# A helical minibinder against a clostridial winged-helix regulator

The target is a winged helix-turn-helix transcriptional regulator from Clostridia, and the sequence used may represent one domain of the protein.

Target sequence: MPDIIDIWIHMKAILRSARQIVNSELASLNLTGAEGDIIFHLLSKSGGLSQENLAERLDIGKAAISRTVNSLDVKGYIHRERQADDSRTYCVTLTDTAKDASEKIEHAYKVVYETALQGIGESEFQRFDRLLGKVYKNLNS

The site was almost entirely helical. It brought together hydrophobic side chains from both ends of the target chain, with charged residues along its borders. The binder, a miniprotein of 65 residues, engaged it with two helices.

Starting binder: NDDDDSSSFSSRSRFRRVMKRAIQVLSQLLIAAAREQGLSDDEIEEIRQDLREFMNFFLMLAMVK

This is the structural model for those sequences.
Amino acid sequence: MPDIIDIWIHMKAILRSARQIVNSELASLNLTGAEGDIIFHLLSKSGGLSQENLAERLDIGKAAISRTVNSLDVKGYIHRERQADDSRTYCVTLTDTAKDASEKIEHAYKVVYETALQGIGESEFQRFDRLLGKVYKNLNS
Amino acid sequence: NDDDDSSSFSSRSRFRRVMKRAIQVLSQLLIAAAREQGLSDDEIEEIRQDLREFMNFFLMLAMVK
């Protein structure tokens, strides 16, 4: 039985390494990891998202989302507007600059996926999934 | 479930399914083992926080097109 401390240590190391890869790729675009996360969520939402919805999706506080959205606004990656019929809400939408950079931004996250699976064959990954499925059923049966 | 770009999306769709299952299994195993080993409520909350951070980041990767 693996030691819980070893699993927890590996989990934290995996997350740290994955974040470092994304941050390195985004730095060439003059974007922080938090800024890239916001743009990435907006790429699938042509009408934009409220600042509150973005905070929920990223699981960050109101102050953090406000600072990050303001930084993106200054950099020209997003527009932030109060809705005409509800002046208390902000809608955040991507500019053409952000849309033009979309492939590079998506690539940053794809590099993590590709790096993580490097050297792992399809059959190995399927065996890992089956093992997880067995454990899941045992814990929930 | 496949969408529009079957070959490339199929690989990312599999990644999403496996990572979601891994997070579910890890959460259940880590919390259960922590309780059996007698970790404090504060230590268990640290594990929960790490799991939330892990979940949020890797589920976001599942949205890669």
């Amino acid at each position: 039985m693996p030691d819980i401390i070893d699993i927890w240590i590996h989990m934290k190391a995996i997350l740290r390494s994955a974040r470092q890869i994304v941050n390195s790729e985004l730095a060439s675009l003059n974007l922080t990891g938090a800024e890239g996360d916001i743009i990435f969520h907006l790429l699938s939402k042509s009408g934009g998202l409220s600042q509150e919805n973005l905070a929920e999706r990223l699981d960050i506080g109101k102050a953090a989302i406000s600072r990050t959205v303001n930084s993106l606004d200054v950099k020209g990656y997003i527009h932030r507007e109060r809705q005409a019929d509800d002046s208390r809400t902000y809608c955040v939408t991507l500019t053409d600059t952000a849309k033009d950079a979309s492939e590079k931004i998506e690539h940053a996250y794809k590099v993590v996926y590709e790096t993580a699976l490097q050297g792992i064959g399809e059959s190995e990954f399927q065996r890992f999934d089956r093992l997880l499925g067995k454990v899941y059923k045992n814990l929930n049966s | 479930n496949d969408d529009d770009d079957s070959s490339s999306f199929s690989s990312r769709s599999r990644f999403r399914r496996v990572m979601k299952r891994a997070i579910q299994v890890l959460s259940q195993l880590l919390i259960a083992a922590a309780r059996e080993q007698g970790l404090s409520d504060d230590e268990i909350e640290e594990i929960r926080q790490d799991l939330r951070e892990f979940m949020n980041f890797f589920l976001m990767l599942a949205m890669v097109k």

All structures and binding effects described here were computed, and none was checked by experiment. Each variant carried one or more mutations in the binder and was compared with the baseline, the best design up to that point.

## The rim and core of the two helices

The first variant was Gln28Lys, in helix 1, where the glutamine lay against the target's Leu139. The predicted effect was neutral, and the starting design remained the baseline. Lysine kept the contact, probably because both side chains offer a leucine a similar stretch of methylene groups.

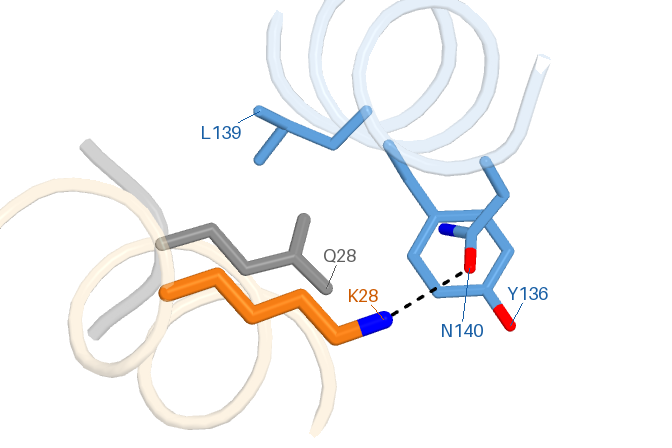
Gln28Lys near the target's Tyr136, Leu139 and Asn140, with the old side chain gray, the new one orange and target residues blue, as in all close-ups. Throughout, dashed lines are the polar contacts of just the one model drawn; only those that persist from model to model count as bonds in the text.

Ile44Val and Asn56Arg were paired in helix 2. Ile44 had no persistent contact with the target, and Asn56 only grazed its Leu58 and Asp59. The variant ranked about level with the baseline and was not kept. Val44 stayed out of the interface, while Arg56 reached the target's Arg57 and Leu58, hydrogen bonding to the latter's backbone. It also approached the target's Arg19, and repulsion between like charges may have offset the gain.

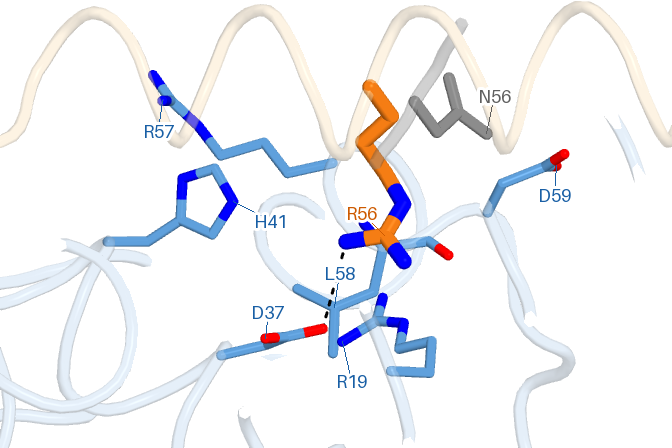
Asn56Arg with the target's Arg19, Asp37, His41, Arg57, Leu58 and Asp59.

Ala22Asp and Gln28Asn altered helix 1 residues that rested on the target's Leu132 and Leu139, respectively. Together they were predicted to weaken binding. The complex could not be modeled reliably, so the new contacts were unknown. A carboxylate pressed against leucine would lose water without gaining a partner, a plausible cost, although the shorter residue at 28 may also have mattered.

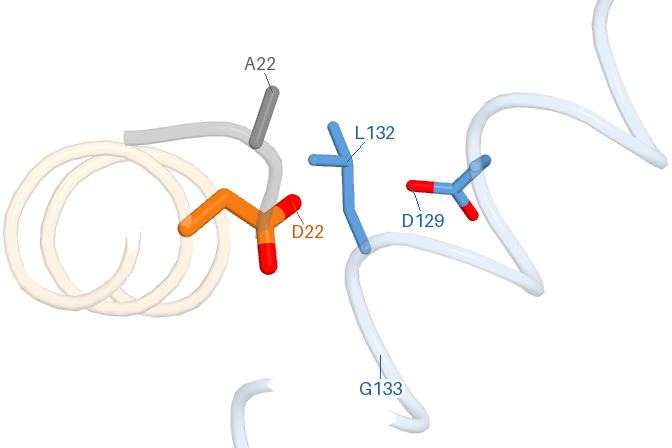
Ala22Asp with the target's Asp129, Leu132 and Gly133.

Phe57Tyr and Met60Phe came next, in helix 2. Phe57 sat among the target's Leu15, Ala18, Arg19 and Val22, and Met60 against its Asp37, Phe40, His41 and Tyr109. This variant was less likely to bind, by the model, and its placement was again uncertain. Either an added hydroxyl or a rigid ring in place of flexible methionine could have spoiled a close fit.

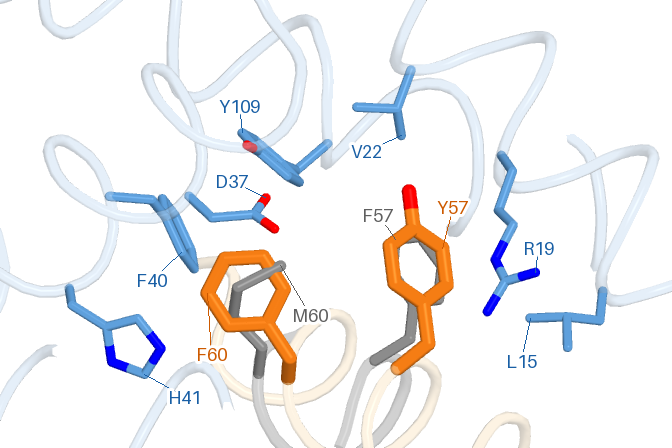
Phe57Tyr and Met60Phe with the target's Leu15, Arg19, Val22, Asp37, Phe40, His41 and Tyr109.

Ile47Val shortened a helix 2 side chain that touched the target's Trp8. Expected affinity was essentially unchanged, and isoleucine was retained. Valine still reached the indole ring, suggesting that the extra carbon contributed little.

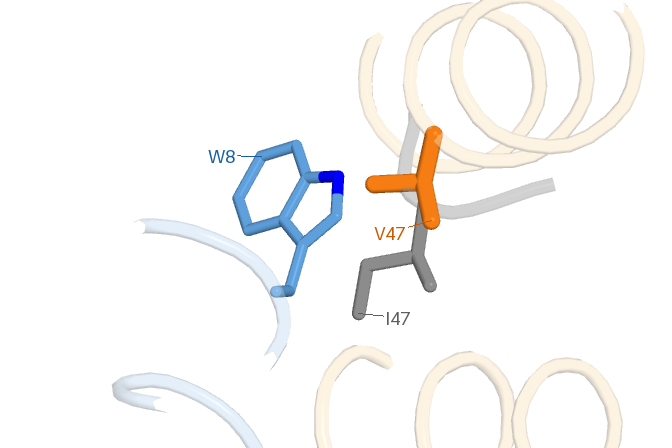
Ile47Val beside the target's Trp8.

Ala22Leu was then combined with Gln28Lys and Asn56Arg. The original residues met the target at Leu132, at Leu139 and, marginally, at Leu58 and Asp59. The predicted effect was positive, and all three mutations entered the baseline. Leu22 lay against the target's Leu132, Lys28 added a hydrogen bond to its Asn140, and Arg56 again bonded to the backbone of its Leu58. Since the latter two mutations had appeared in neutral variants, greater hydrophobic burial at 22 was an attractive explanation, but Ala22Leu was never tested alone.

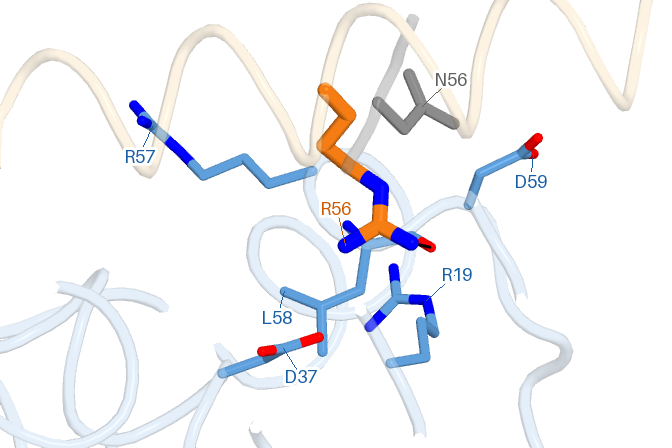
Asn56Arg with the target's Arg19, Asp37, Arg57, Leu58 and Asp59.

## Helix 2 and the binder's tail

Gln37Val, Glu46Arg and Phe58Val formed the next variant. Gln37, in helix 1, brushed the target's Asp3 and Ile5, and Glu46 brushed its Lys12, whereas Phe58 made firm contact with its Ile14, Leu15 and Ala18. The combination ranked worse. None of the replacements held a lasting contact with the target, and the binder's Arg21 lost a hydrogen bond to the backbone of the target's Asp129. Removing the ring at 58 seemed the largest sacrifice, though its share could not be separated.

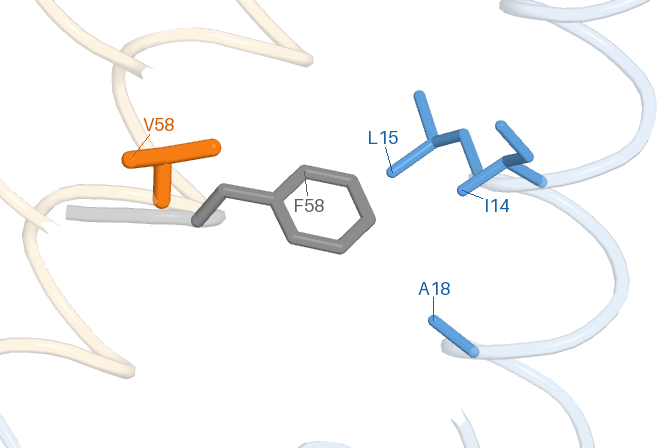
Phe58Val with the target's Ile14, Leu15 and Ala18.

Leu61Val changed a residue near the end of helix 2 that leaned on the target's Tyr109 and Val112. It was predicted to strengthen binding greatly and was carried forward. Valine kept both partners and added the target's Tyr113. Elsewhere, the binder's Arg14 reached the target's Gln126, and its Glu46 met the target's Trp8. The shorter, branched side chain may have let the helix seat more closely, a reminder that shape can matter more than size.

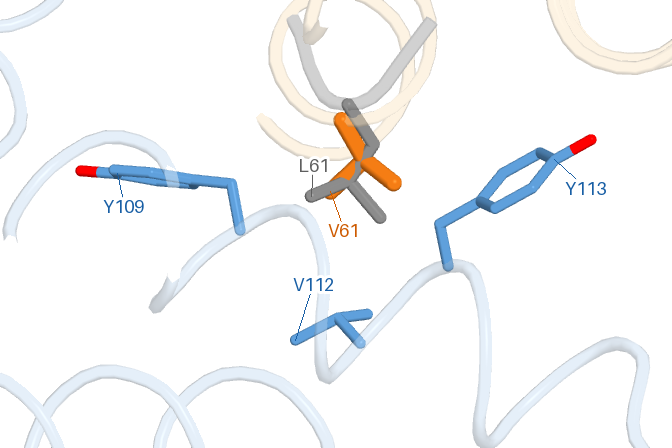
Leu61Val with the target's Tyr109, Val112 and Tyr113.

Lys65Arg replaced the binder's terminal residue, which had only a glancing contact with the target's Lys110. The ranking hardly moved, and lysine stayed. Arginine was just as peripheral and carried the same charge, which probably explained the indifference.

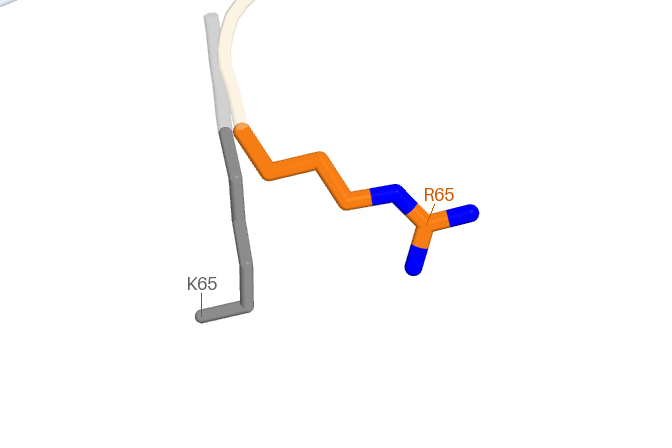
Lys65Arg, with no target residue near enough to be drawn.

Glu46Gln and Val61Ala were introduced together. Glu46 now rested on the target's Trp8, and Val61 on its Tyr109, Val112 and Tyr113. The pair was expected to reduce affinity sharply. Gln46 only skimmed the tryptophan, and Ala61 retained Tyr109 alone. Alanine may have left a cavity that valine had filled, although the change at 46 could have contributed.

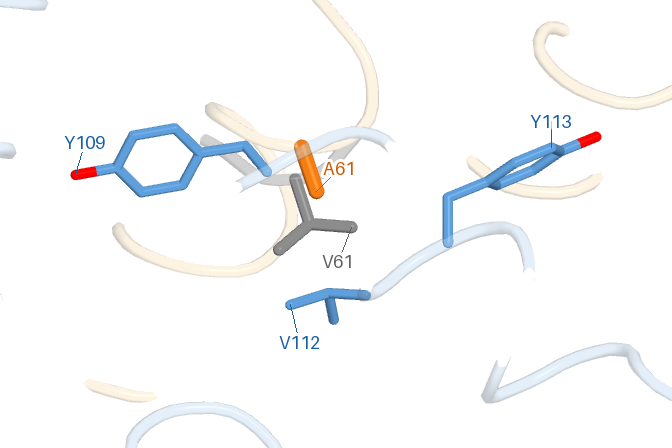
Val61Ala with the target's Tyr109, Val112 and Tyr113.

## The charged flanks and neighboring aromatics

Gln37Met accompanied Glu53Ile. Gln37 remained at the fringe of the target's Asp3 and Ile5, while Glu53, in helix 2, touched the target's Leu15 and formed a salt bridge with its Arg19. By the model, this variant was much less likely to bind. No dependable arrangement of the complex emerged. Isoleucine cannot pair with arginine, so loss of the salt bridge was a reasonable but unproven cause.

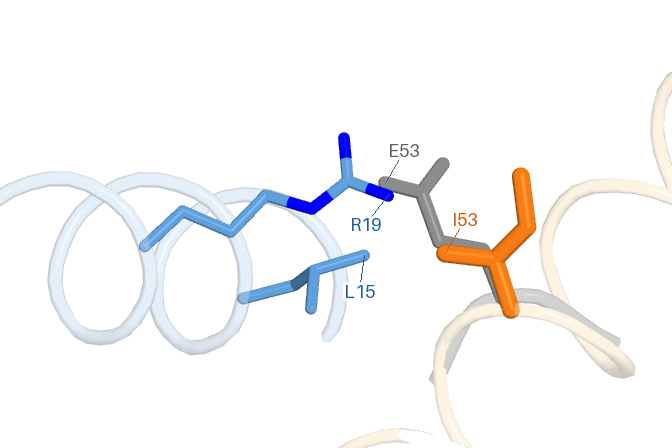
Glu53Ile with the target's Leu15 and Arg19.

Arg14Val, Arg21Tyr and Phe58Ser involved both helices. Arg14 lay along the target's Phe125 and Gln126 and formed a salt bridge with its Glu122. Arg21 paired with the target's Asp129, beside Leu132 and Gly133, and Phe58 covered its Ile14, Leu15 and Ala18. The predicted effect was strongly negative. Val14 touched the target's Phe125 and Asp129, and Tyr21 its Gly133 and Tyr136, but neither could form a salt bridge, and Ser58 fell out of contact. Lost charge pairing and lost hydrophobic burial could both have been responsible.

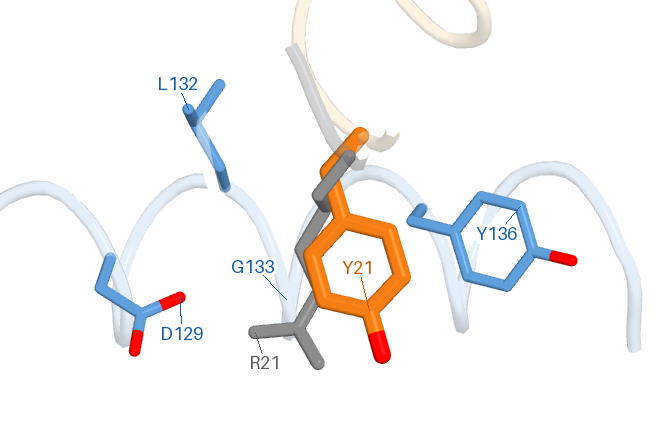
Arg21Tyr with the target's Asp129, Leu132, Gly133 and Tyr136.

Arg56Ile exchanged a side chain that touched the target's Leu58, hydrogen bonded to its backbone and now formed a salt bridge with Asp59. The model found no appreciable difference, so arginine remained. Isoleucine kept only the nonpolar contact with Leu58. The polar interactions at this edge were apparently worth little on balance, perhaps because water competed for them.

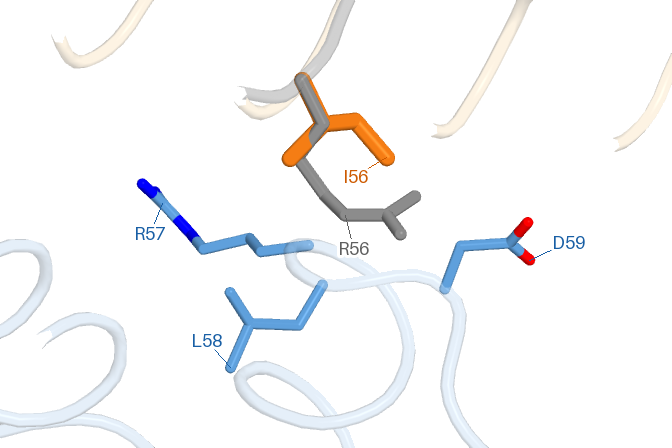
Arg56Ile with the target's Arg57, Leu58 and Asp59.

Arg14Asn was paired with Phe57Val. Arg14 still engaged the target's Glu122, Phe125 and Gln126, and Phe57 by now spanned its Leu15, Ala18, Arg19, Val22, Tyr109 and Val112. The variant was predicted to weaken binding. Asn14 held just a hydrogen bond to Glu122, and Val57 reached only Leu15. Both replacements appeared too short to cover the original surfaces, and neither could be singled out.

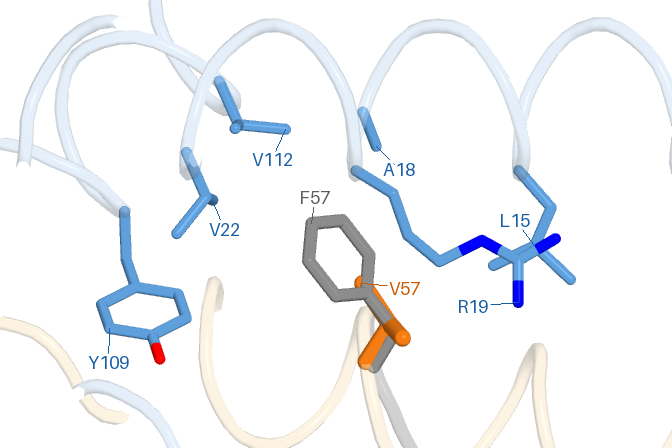
Phe57Val with the target's Leu15, Ala18, Arg19, Val22, Tyr109 and Val112.

## The two ends of helix 1

Ala34Val, late in helix 1, was combined with Leu39Trp in the following loop. Ala34 had no regular target partner, and Leu39 lightly touched the target's Ile5. This pair was expected to enhance affinity and joined the baseline. Val34 now rested on Ile5, while Trp39 remained marginal. The binder's Leu22 and Val25 also gained contacts with the target's Met11 and Leu139, respectively, though some contacts elsewhere were lost. Extending the hydrophobic face may have helped, but the mutations were not assessed separately.

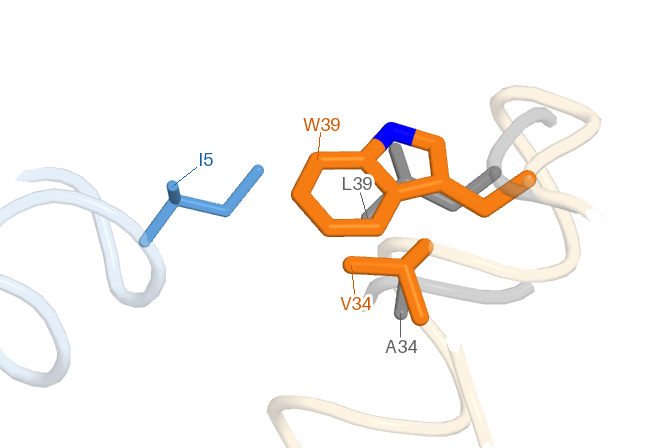
Leu39Trp and Ala34Val near the target's Ile5.

Arg14Tyr, early in helix 1, replaced an arginine that in this baseline lay against the target's Phe125, Gln126 and Asp129. It ranked worse and was dropped. Tyrosine kept those partners and even added hydrogen bonds to Asp129 and the Gln126 backbone, so the contacts alone did not explain the result. A positive charge may have suited the acidic surroundings, consistent with the poorer rankings of the variants carrying valine or asparagine here.

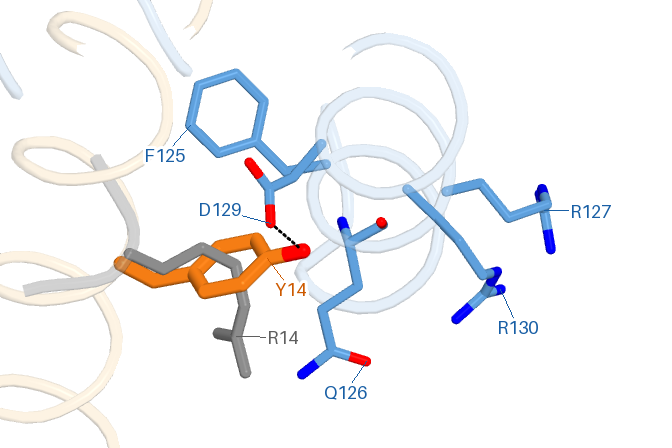
Arg14Tyr with the target's Phe125, Gln126, Arg127, Asp129 and Arg130.

## The assembled interface

The best design carried Ala22Leu, Gln28Lys, Ala34Val, Leu39Trp, Asn56Arg and Leu61Val. It ranked far better than the starting binder, and its interface was modeled with confidence.

Final binder: NDDDDSSSFSSRSRFRRVMKRLIQVLSKLLIAAVREQGWSDDEIEEIRQDLREFMRFFLMVAMVK

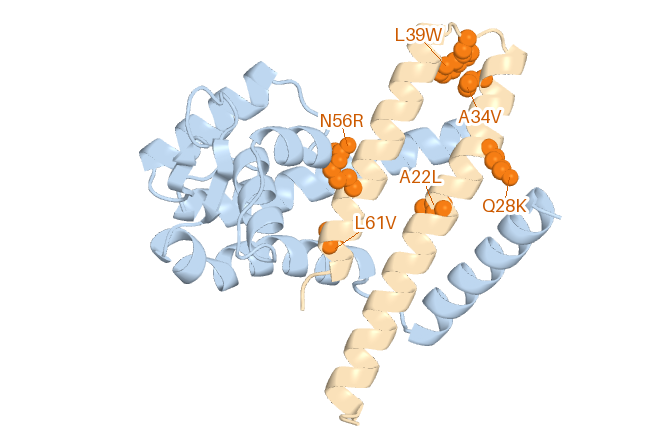
The final complex, with the target pale blue, the binder pale orange and side chains that differ from the start as orange spheres.

The predictions favored a continuous hydrophobic face on each helix. In helix 1, the binder's Phe15, Val18, Leu22 and Val25 followed the target from Tyr113 to Leu139, while Leu26, Leu29, Leu30 and Val34 covered the patch around the target's Ile4, Ile5 and Trp8. In helix 2, the binder's Phe54, Phe57 and Phe58 clustered around the target's Leu15, and Met60 and Val64 met its Phe40. The clearest single preference was for valine over leucine at binder position 61, against the target's Val112 and Tyr113.

Around this core, the predictions favored complementary charge: arginines at binder positions 14 and 21 near the target's Asp129, and glutamate at 53 opposite its Arg19. Only the preference at 14 was tested in isolation. Binder positions 28, 44, 47, 56 and 65 tolerated the substitutions seen in neutral variants. The changes to avoid, inferred mostly from combined mutations, were a negative charge at 22, small residues at 57 or 58, alanine at 61, tyrosine at 57 together with phenylalanine at 60, and removal of the charges at 14, 21 or 53.